A phenylalanine on a loop beside a run of strands was the landmark of this site. It belonged to an actinomycete protein of the polyketide cyclase / dehydrase and lipid transport family, and the binder was an antibody Fv.

Target sequence: MVDSTWICARPAVVAAIVADPANWRRWWPELDLEADELRGDKGVRWTVRPTASGESGSMEIWLEPAFDGVVLHYFLRVDAAGDRPMQRRRQTRLTHFHRRRAKGTFWALADQLDPSRTARIGAPR

Starting Fv: VH: QVQLVQSGAEVKKPGASVKVSCKASGYPFLATTMNWVRQAPRQGLEWMGMIIPSDGFSRYAQKFKDRVTMTRDTSTSTVYMELSSLRSEDTAVYYCARTSLPGEGNFGIFYWGQGTLVTVSS VL: DIVMTQTPLSLSVTPGQPASISCRSSESLLNSDGDTYLYWYLHKPGQPPQLLIYLASNRESGVPDRFSGSGSGTDFTLKISRVEAEDVGVYYCMQSLQGPPTFGGGTKVEIK

In silico complex, binder last:
């Protein structure tokens, strides 16, 4: 699944937050994450190790510095661990869960870093 | 194959509005930003604004902020640019352009649609 | 906004001869990630802009090796070692370090 979020903050500020492992444990408590690459102001890439539910794959944040802020692009791919494909109904549920959490997590980050964001949400988009 | 396919050419009178579409295919629509850039005859490229398809957030160049609206339809992977109160100097080719994807190795690069000619004549 | 200034406004070049296009930004384009967010495009009539160089000096896939980008900070150069007929068009530099993205005024390259 993929998602993109505008954050009105300096790229270095956002980068430091997404690179902090304490935030990964808080944001993704059910995922077993190993950072493959720490890319500085460009973001982070992880291996998603097999979980108790049998999910494994990869996760990535990349930060597009643009305008007076940054666009946070989030990528997550998880599949059933082992050789069998995940059940379609279960895959759909997991995709919706991860998409909803990603939106909630990164919108909350955008609110934290831009105190005026709530006023702008009320304006036309 | 990655494609950005724009709507066809339009002829408008001063004071009217135009809405140009840009349909994306062959890549994750929600994973990039979408930009609009125009070029008037014998003039340079001019950035108009951008939209983030994932949440609909948009930013506009100061010159256009009172006349431009960018929207998207995630069900059809389509972005729209509407420019109102048209003037003769708005005659231009209008391009949509996506930014790079993770793994393309180029941050902030534009990958362009074919362009849409909008002619504003009295 | 970051102002991008290109020189010259036009070049008339004998085929096979070199060409050099200068671009200057009003602020440094160096980011804290060590990359310089400067891009070169070629715009031919009837076609969308074509990317030539990304991040100041990297040649895009499929672009001939006669094109090279160089420079740092605020001063950048696009060089064409041997101009060919297919290189005719308007060349633009662009920055994407800060919003809005901004373009240079363009350099028209013609064959003598």
């Amino acid at each position: 699944m993929v998602d993109s979020t505008w954050i009105c903050a300096r790229p270095a500020v956002v980068a430091a937050i997404v690179a902090d492992p304490a935030n990964w444990r808080r944001w993704w408590p059910e995922l077993d994450l190993e950072a493959d690459e720490l890319r500085g102001d460009k973001g982070v890439r992880w291996t998603v190790r097999p979980t108790a539910s049998g999910e494994s794959g990869s996760m990535e944040i990349w930060l597009e510095p643009a305008f007076d802020g940054v666009v946070l692009h989030y990528f997550l791919r998880v599949d059933a661990a082992g050789d069998r494909p995940m059940q379609r109904r279960r895959q759909t549920r997991l995709t919706h869960f991860h998409r909803r959490r990603a939106k909630g997590t990164f919108w909350a980050l955008a609110d934290q870093l831009d105190p005026s964001r709530t006023a702008r949400i009320g304006a036309p988009r | 194959q990655v494609q950005l396919v724009q709507s066809g050419a339009e002829v408008k009178k001063p004071g009217a509005s135009v809405k140009v579409s840009c349909k994306a295919s062959g890549y994750p629509f929600l994973a990039t930003t979408m930009n609009w850039v125009r070029q008037a005859p014998r003039q340079g490229l001019e950035w108009m604004g951008m939209i983030i398809p994932s949440d609909g957030f948009s930013r506009y160049a100061q010159k256009f902020k009172d006349r431009v609206t960018m929207t998207r339809d995630t069900s059809t992977s389509t972005v729209y640019m509407e420019l109102s109160s048209l003037r003769s100097e708005d005659t231009a080719v209008y391009y949509c352009a996506r930014t790079s994807l993770p793994g393309e190795g180029n941050f902030g690069i534009f990958y362009w649609g074919q362009g849409t000619l909008v002619t504003v004549s009295s | 906004d970051i102002v991008m200034t290109q020189t010259p406004l036009s070049l008339s070049v004998t085929p096979g001869q070199p060409a050099s296009i200068s671009c200057r930004s009003s602020e440094s384009l160096l980011n804290s990630d060590g990359d310089t967010y400067l891009y070169w495009y070629l715009h031919k009539p009837g076609q969308p802009p074509q990317l030539l160089i990304y991040l100041a000096s990297n040649r895009e896939s499929g672009v001939p090796d006669r094109f090279s980008g160089s420079g740092s900070g605020t001063d950048f150069t696009l060089k064409i070692s041997r101009v060919e007929a297919e290189d005719v068009g308007v060349y633009y530099c662009m920055q994407s370090l800060q919003g809005p993205p901004t373009f240079g005024g363009g350099t028209k390259v013609e064959i003598k």

Every structure here came from a model, and every effect on binding was computed from those structures rather than measured. Binder residues carry the label VH or VL, unlabelled residues belong to the target, and numbering runs sequentially along each chain, not by an antibody scheme.

At the start, that phenylalanine, F67, lay against VH W47, VH M50 and VL P100, and its backbone was hydrogen-bonded to that of VL G99. CDR-H2 covered S4, W6 and V71, while CDR-H3 reached K42, E60, W62 and E64.

The binder with VH G103R was predicted to bind the target far more avidly than the starting design. The glycine, in CDR-H3, had made no lasting contact, and the arginine only grazed W62. The gains lay nearby: VH P102 met H73, and the backbones of VH G105 and VH G108 formed hydrogen bonds to K42 and E64, respectively. Replacing a flexible glycine may have settled the loop into a better shape. This swap was carried forward.

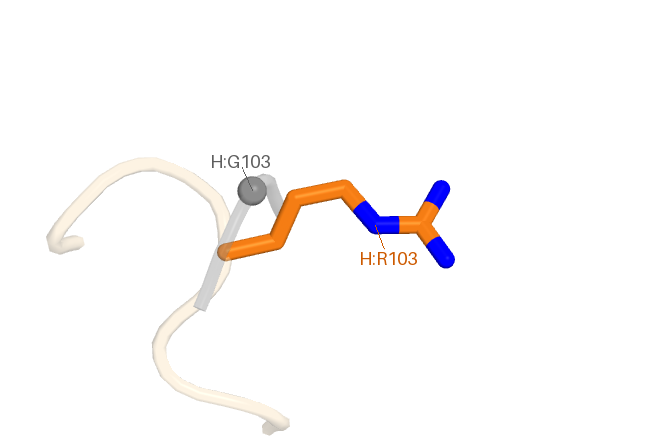
VH G103R is shown with the old side chain gray and the new one orange; target residues, blue in close-ups, are too distant to be drawn here. The close-ups each come from a single predicted structure, whose polar contacts are dashed; some don't hold up in repeat predictions, and the text doesn't count them.

Once VL D33N was in the sequence, computed affinity was about the same, and the swap was not kept. Aspartate and asparagine both rested against K42 from this CDR-L1 position. They are similar in shape, so the negative charge apparently added little in this setting, even beside a lysine.

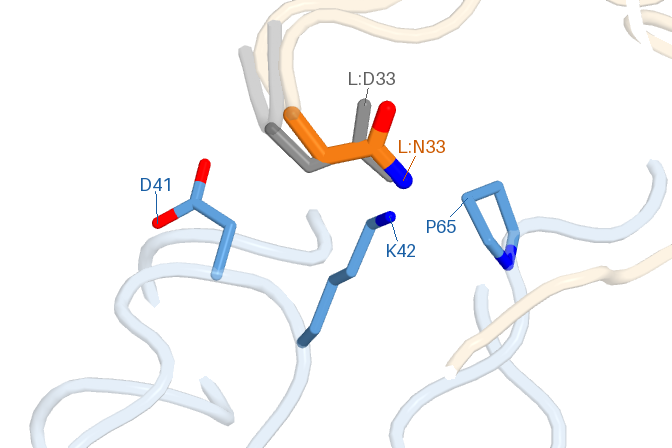
VL D33N is shown with target D41, K42 and P65.

VH R103P greatly weakened predicted binding. The proline skimmed E60 and W62, much as the arginine had skimmed W62, but the CDR-H3 backbone hydrogen bonds to K42 and E64 disappeared, and VL Y37 left P65. Proline restricts the backbone and lacks an amide hydrogen, so it probably disfavored the loop shape that supported those bonds.

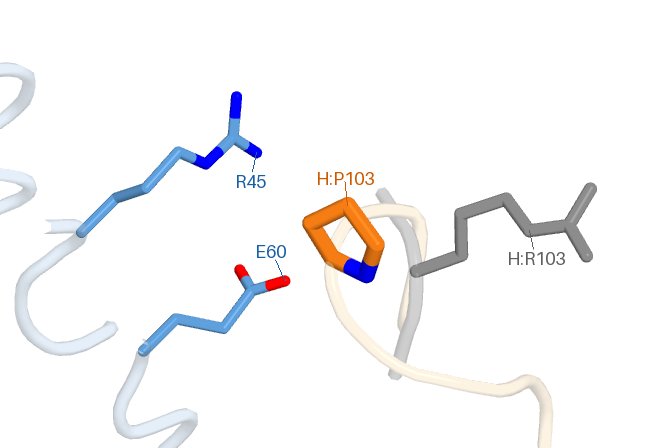
VH R103P is shown with target R45 and E60.

The VL N31H variant was built from the best design so far and was modelled as neither clearly stronger nor weaker. The CDR-L1 asparagine had brushed P65, whereas the histidine ring lay against P11 and P65. Elsewhere, VH T33 lost contact with V71. Gain and loss may have offset each other, and the asparagine stayed.

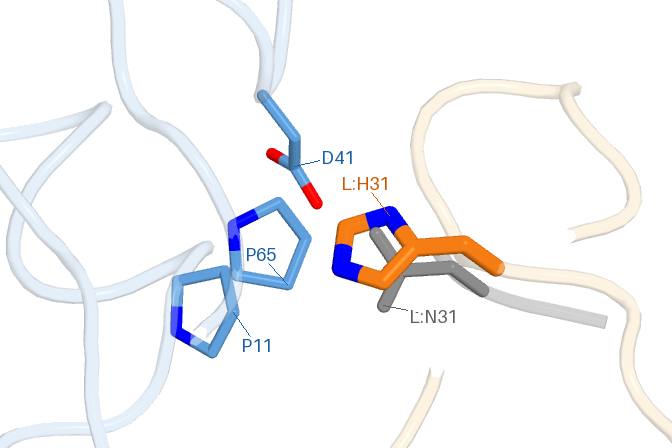
VL N31H is shown with target P11, D41 and P65.

The binder with VH D55K, VH G108S and VL G99S was expected to bind far less avidly than the best design so far. In CDR-H2, VH D55 had leaned on W107; the lysine instead met S4 and formed a salt bridge with D3, but came close to the like charge of target K103. VH S108 lost the glycine's backbone hydrogen bond to E64, while VL S99 in CDR-L3 touched A66 and F67 and still bonded to the F67 backbone. The Fv shifted, and VH S54 lost contacts with D3 and S4. Charge repulsion and crowding at the former glycines were both plausible causes.

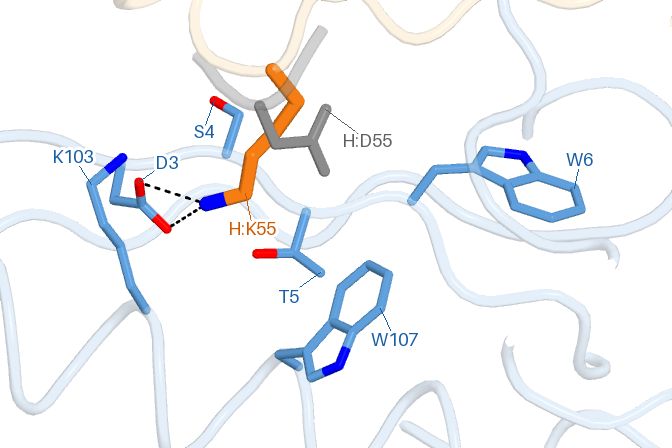
VH D55K is shown with target D3, S4, W6, K103 and W107.

With VH A31I, VH D55A and VH R59I in the sequence, predicted affinity was lower. In CDR-H1, VH I31 kept the alanine's contact with F75 and added V2, but lacked its backbone hydrogen bond to H73. VH A55 gave up W107, and VH I59 stayed on W6 and F67 without the arginine's salt bridge to D68. The hydrogen bonds from VH L30 to S4 and from VH S54 to D3 also went. A new salt bridge from VH R103 to E60 apparently did not compensate, though no single swap could be blamed.

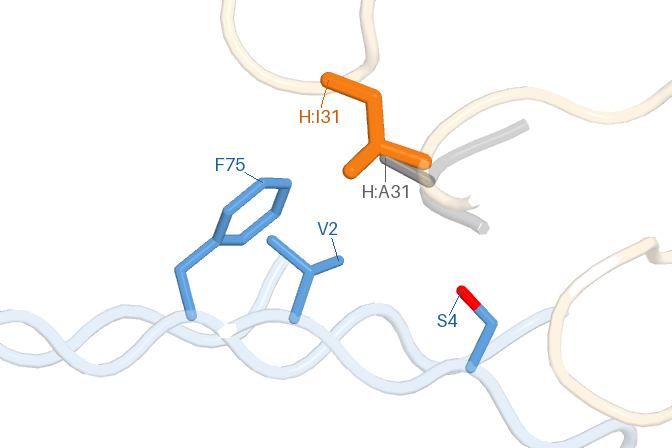
VH A31I is shown with target V2, S4 and F75.

VL N31D weakened modelled binding. A neutral amide at the edge of P65 became a carboxylate close to D41, itself negative. Although contacts appeared elsewhere, including a salt bridge from VL D33 to K42, CDR-H3 lost its backbone bonds to K42 and E64 and its contact with H73. Since the bulkier histidine had been tolerated here, charge was a likelier problem than size.

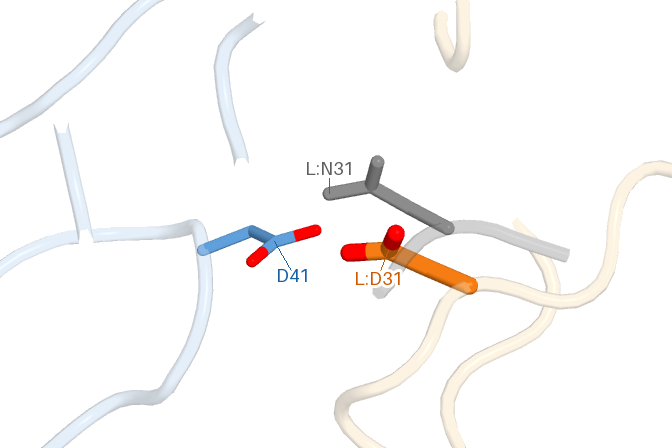
VL N31D is shown near target D41, with the old binder laid onto the new pose.

Built from the best design so far, the VH P102M variant was predicted to be the weaker binder. This CDR-H3 proline had nestled among W62, H73 and F75, with a backbone hydrogen bond to W62. Methionine retained only the packing against W62, and the loop's backbone bonds to K42 and E64 were lost. Proline rings sit well against aromatic faces, and this one probably shaped the loop too, a role that a flexible side chain would fill poorly.

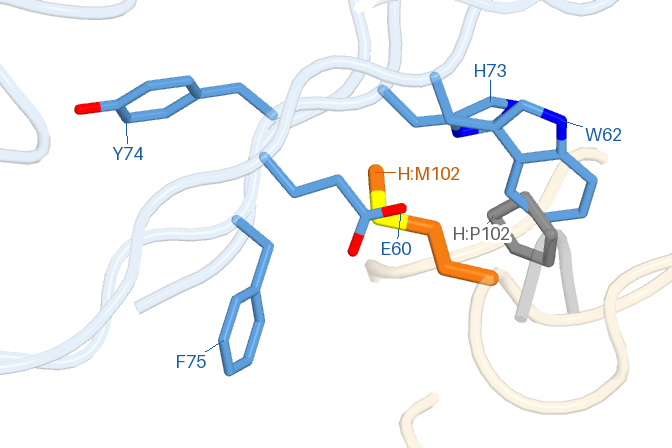
VH P102M is shown with target E60, W62, H73, Y74 and F75.

The binder with VH L30T, VH D55N and VL N31D was predicted to hold the target far less avidly. VH T30 lost the leucine's backbone hydrogen bond to S4, VH N55 exchanged W107 for a glancing contact with S4, and VL D31 again sat near D41. The Fv moved, with VH I52 and VH S54 losing their packing against S4 as VH T33 gained E64. The VL swap had been unfavorable alone and probably contributed, but the shares of the VH swaps were unknown.

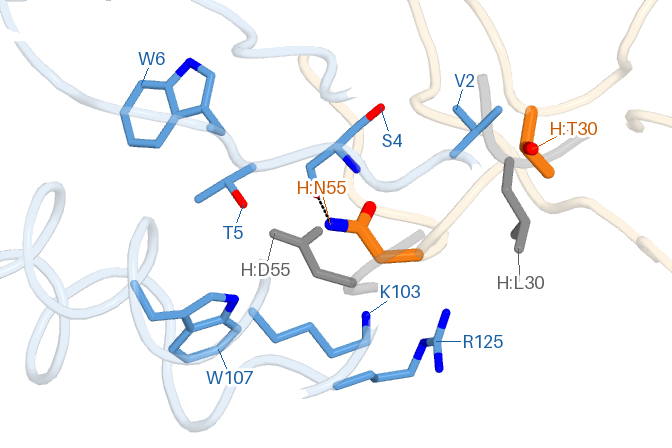
VH D55N and VH L30T are shown with target V2, S4, W6, K103 and W107.

Once VH I52M, VH R59L and VH R103Y were in the sequence, computed affinity was higher. In CDR-H2, VH M52 added T5 to the isoleucine's contacts with S4, W6 and V71, and VH L59 kept W6 and F67 while giving up the salt bridge to D68. VH Y103 lay against W62 and F75, bringing a ring to an aromatic patch that the arginine had hardly reached. VL D33 gained D41 and VL D35 gained K42, whereas CDR-H1 lost its backbone bonds to S4 and H73. This comparison could not divide the credit, and all three swaps were carried forward.

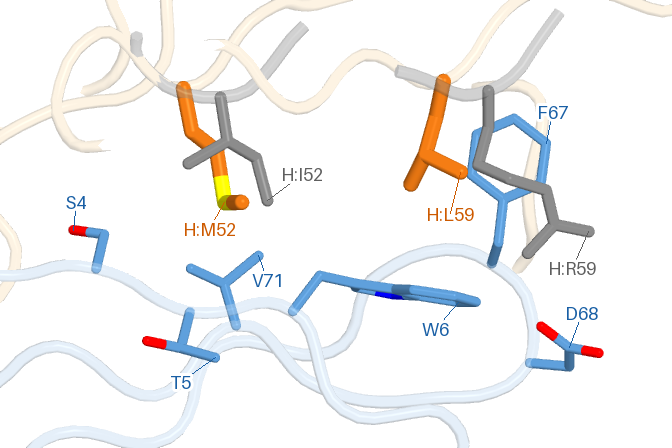
VH I52M and VH R59L are shown with target S4, T5, W6, F67, D68 and V71.

Together, VH P102Y, VL Y37F and VL P100L greatly weakened predicted binding. Beforehand, VH P102 had sat among W62, H73 and F75, VL Y37 had rested on P65, and VL P100 had just reached F67. The variant could not be placed reliably on the target, so there were no new contacts to explain the result. Removing prolines from both CDR-H3 and CDR-L3 may have disturbed their shapes.

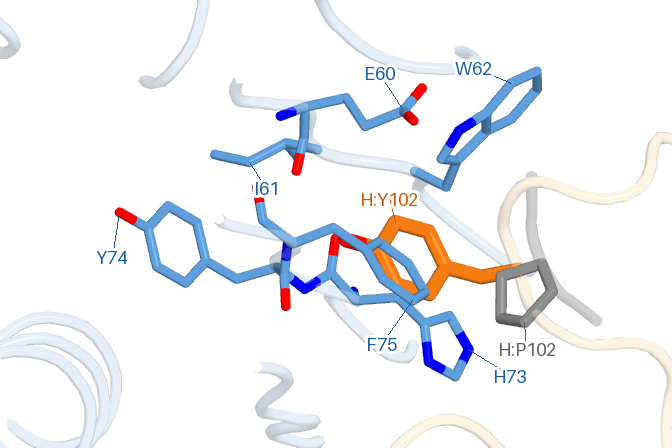
VH P102Y is laid onto the earlier design's pose, with target E60, W62, H73 and F75.

The VH L59R variant, made from the best design so far, was the weaker binder in the model. Arginine regained the salt bridge to D68 but lost the leucine's packing against W6 and F67, and the recently gained CDR-L1 contacts with D41 and K42 went too. A salt bridge must repay the cost of stripping water from its charges, which may be why a hydrophobic side chain did better beside these rings. Leucine stayed.

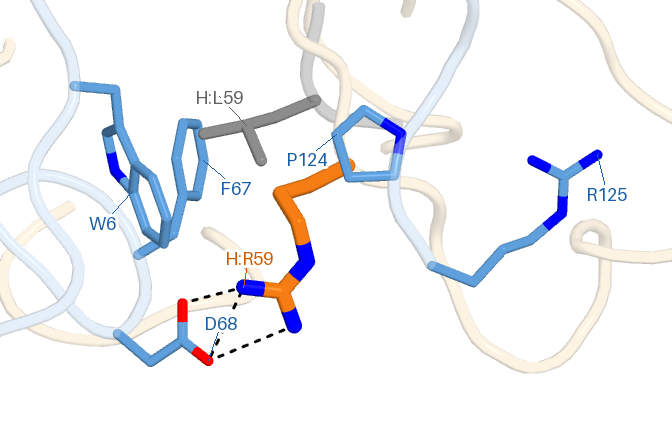
VH L59R is shown with target W6, F67, D68, P124 and R125.

The binder with VH M52I was expected to bind more avidly than the best design so far. Isoleucine covered S4, W6 and V71 without the methionine's reach to T5, and VH T33 returned to V71. The stiffer, branched side chain may have fitted the strand surface at a lower cost in flexibility. The swap was kept, and it suggested that the earlier triple swap had succeeded despite its methionine.

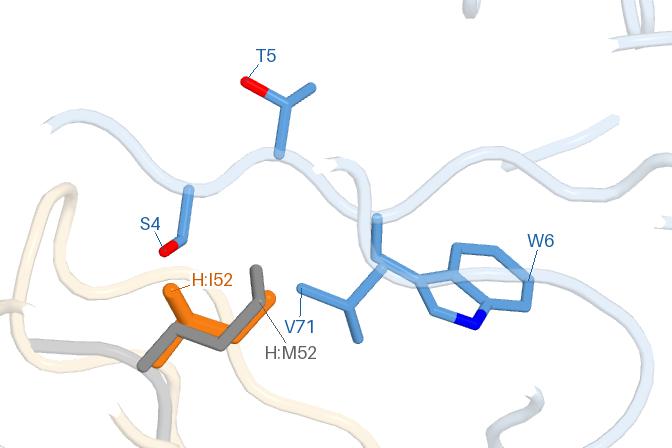
VH M52I is shown with target S4, T5, W6 and V71.

With VH L30K, VH S58T and VL S32R in place, predicted affinity was far lower. VH L30 had lightly touched V2, S4 and R99, and lysine put a positive charge beside that arginine. Neither serine nor threonine at VH 58 engaged the target consistently. VL R32 turned the serine's hydrogen bond with D41 into a salt bridge. Repulsion from R99 was the most visible liability, although it was not tested alone.

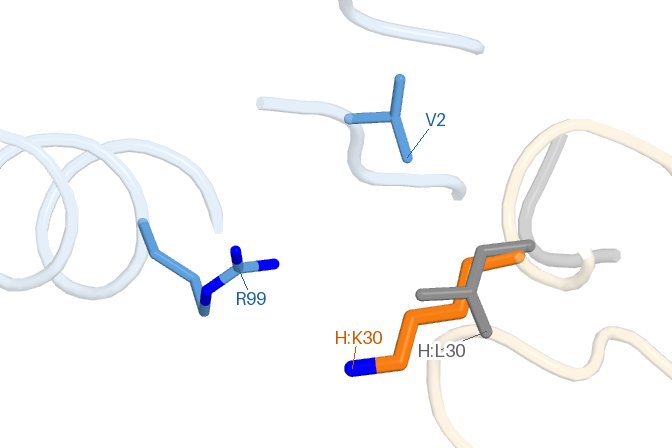
VH L30K is shown with target V2 and R99.

The combination of VH S58A, VH G108I and VL G99V sharply weakened computed binding. VH S58 had made no regular contact, but VH G108 and VL G99 had used their backbones to bond to E64 and F67, respectively. No dependable arrangement of the complex emerged, leaving the cause uncertain. Glycine permits a close approach and unusual backbone angles, both of which are difficult for branched residues such as isoleucine and valine.

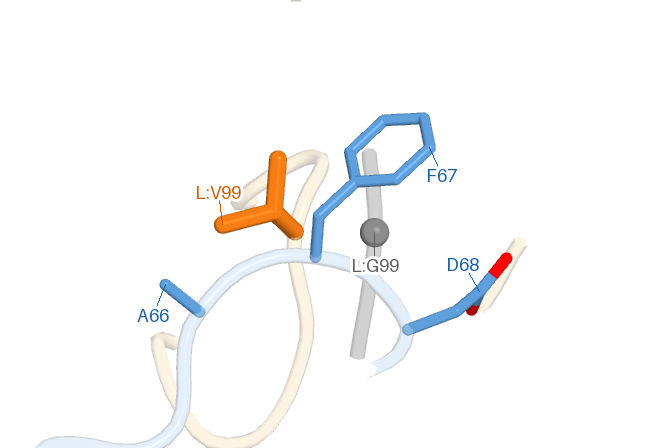
VL G99V is laid onto the earlier design's pose, with target A66, F67 and D68.

The variant with VH A31W, VH Y103K and VH F107Y was built from the best design so far and was predicted to be much the weaker binder. VH W31 met F75, as alanine had, but VH K103 lost the tyrosine's hold on W62 and F75. VH F107 had spanned K42 and the stretch from W62 to P65, while VH Y107 retained only K42 and W62. The Fv shifted, and CDR-H2 lost hydrogen bonds to S4 and W107. Poorer aromatic packing in CDR-H3 was a plausible cause, though the bulky tryptophan could also have contributed.

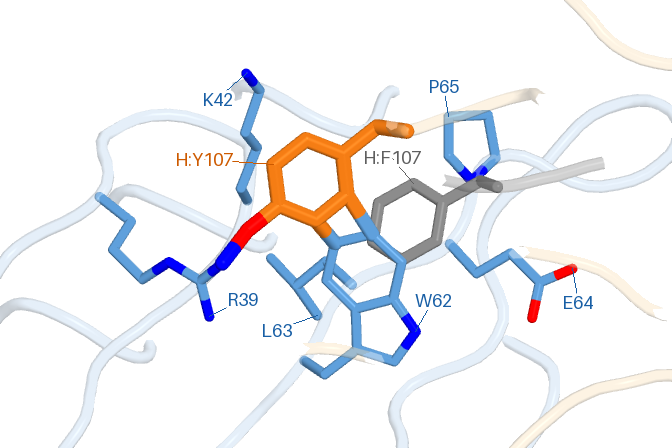
VH F107Y is shown with target K42, W62, L63, E64 and P65.

The binder with VL S96K was predicted to bind more avidly than the best design so far. The CDR-L3 serine had only brushed P65, whereas lysine reached E64 and formed a salt bridge. VL L97 also settled against P65, although VH T33 left V71. The lysine's length and positive charge probably suited the glutamate, and the swap was kept.

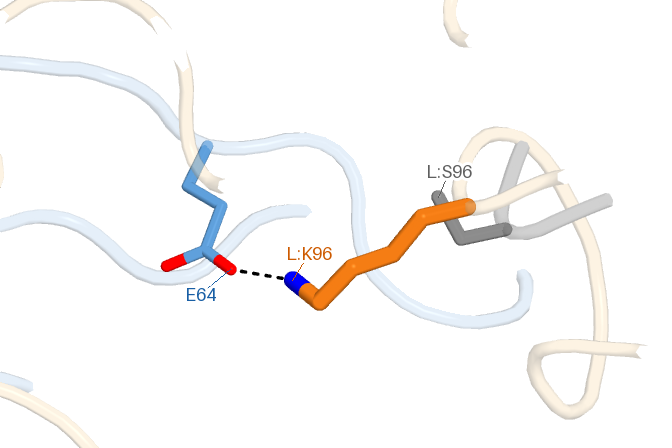
VL S96K is shown with target E64.

That variant was the best overall. It differed from the start by VH R59L, VH G103Y and VL S96K, and was predicted to bind far better, with a confidently modelled interface.

Final Fv: VH: QVQLVQSGAEVKKPGASVKVSCKASGYPFLATTMNWVRQAPRQGLEWMGMIIPSDGFSLYAQKFKDRVTMTRDTSTSTVYMELSSLRSEDTAVYYCARTSLPYEGNFGIFYWGQGTLVTVSS VL: DIVMTQTPLSLSVTPGQPASISCRSSESLLNSDGDTYLYWYLHKPGQPPQLLIYLASNRESGVPDRFSGSGSGTDFTLKISRVEAEDVGVYYCMQKLQGPPTFGGGTKVEIK

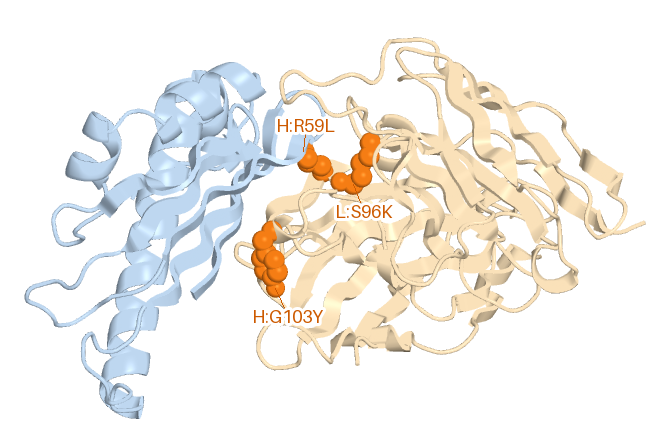
The whole final complex is shown with the target pale blue, the binder pale orange and the side chains that differ from the start as orange spheres.

Taken together, the predictions favored hydrophobic cover for the target's aromatic patches. Around W6, F67 and V71, isoleucine outperformed methionine at VH 52 and leucine outperformed arginine at VH 59, alongside VH W47, VH F57 and VL P100. Around W62, H73 and F75, they favored proline at VH 102, with VH F107 extending the cover to P65. At VH 103, arginine did far better than glycine or proline; the final tyrosine added aromatic packing but was never tested alone. The polar side of the favored interface paired VL K96 with E64, VL D35 with K42, VL S32 with D41 and VH D55 with target K103.

The predictions argued against a negative charge at VL 31 near D41. Less directly, because the evidence came from combined swaps, they also argued against positive charges near target R99 and K103, and against adding side chains to VH G108 and VL G99. The favored binder kept those glycines, fitted nonpolar side chains against the target's rings, and offered E64 a long, positively charged partner.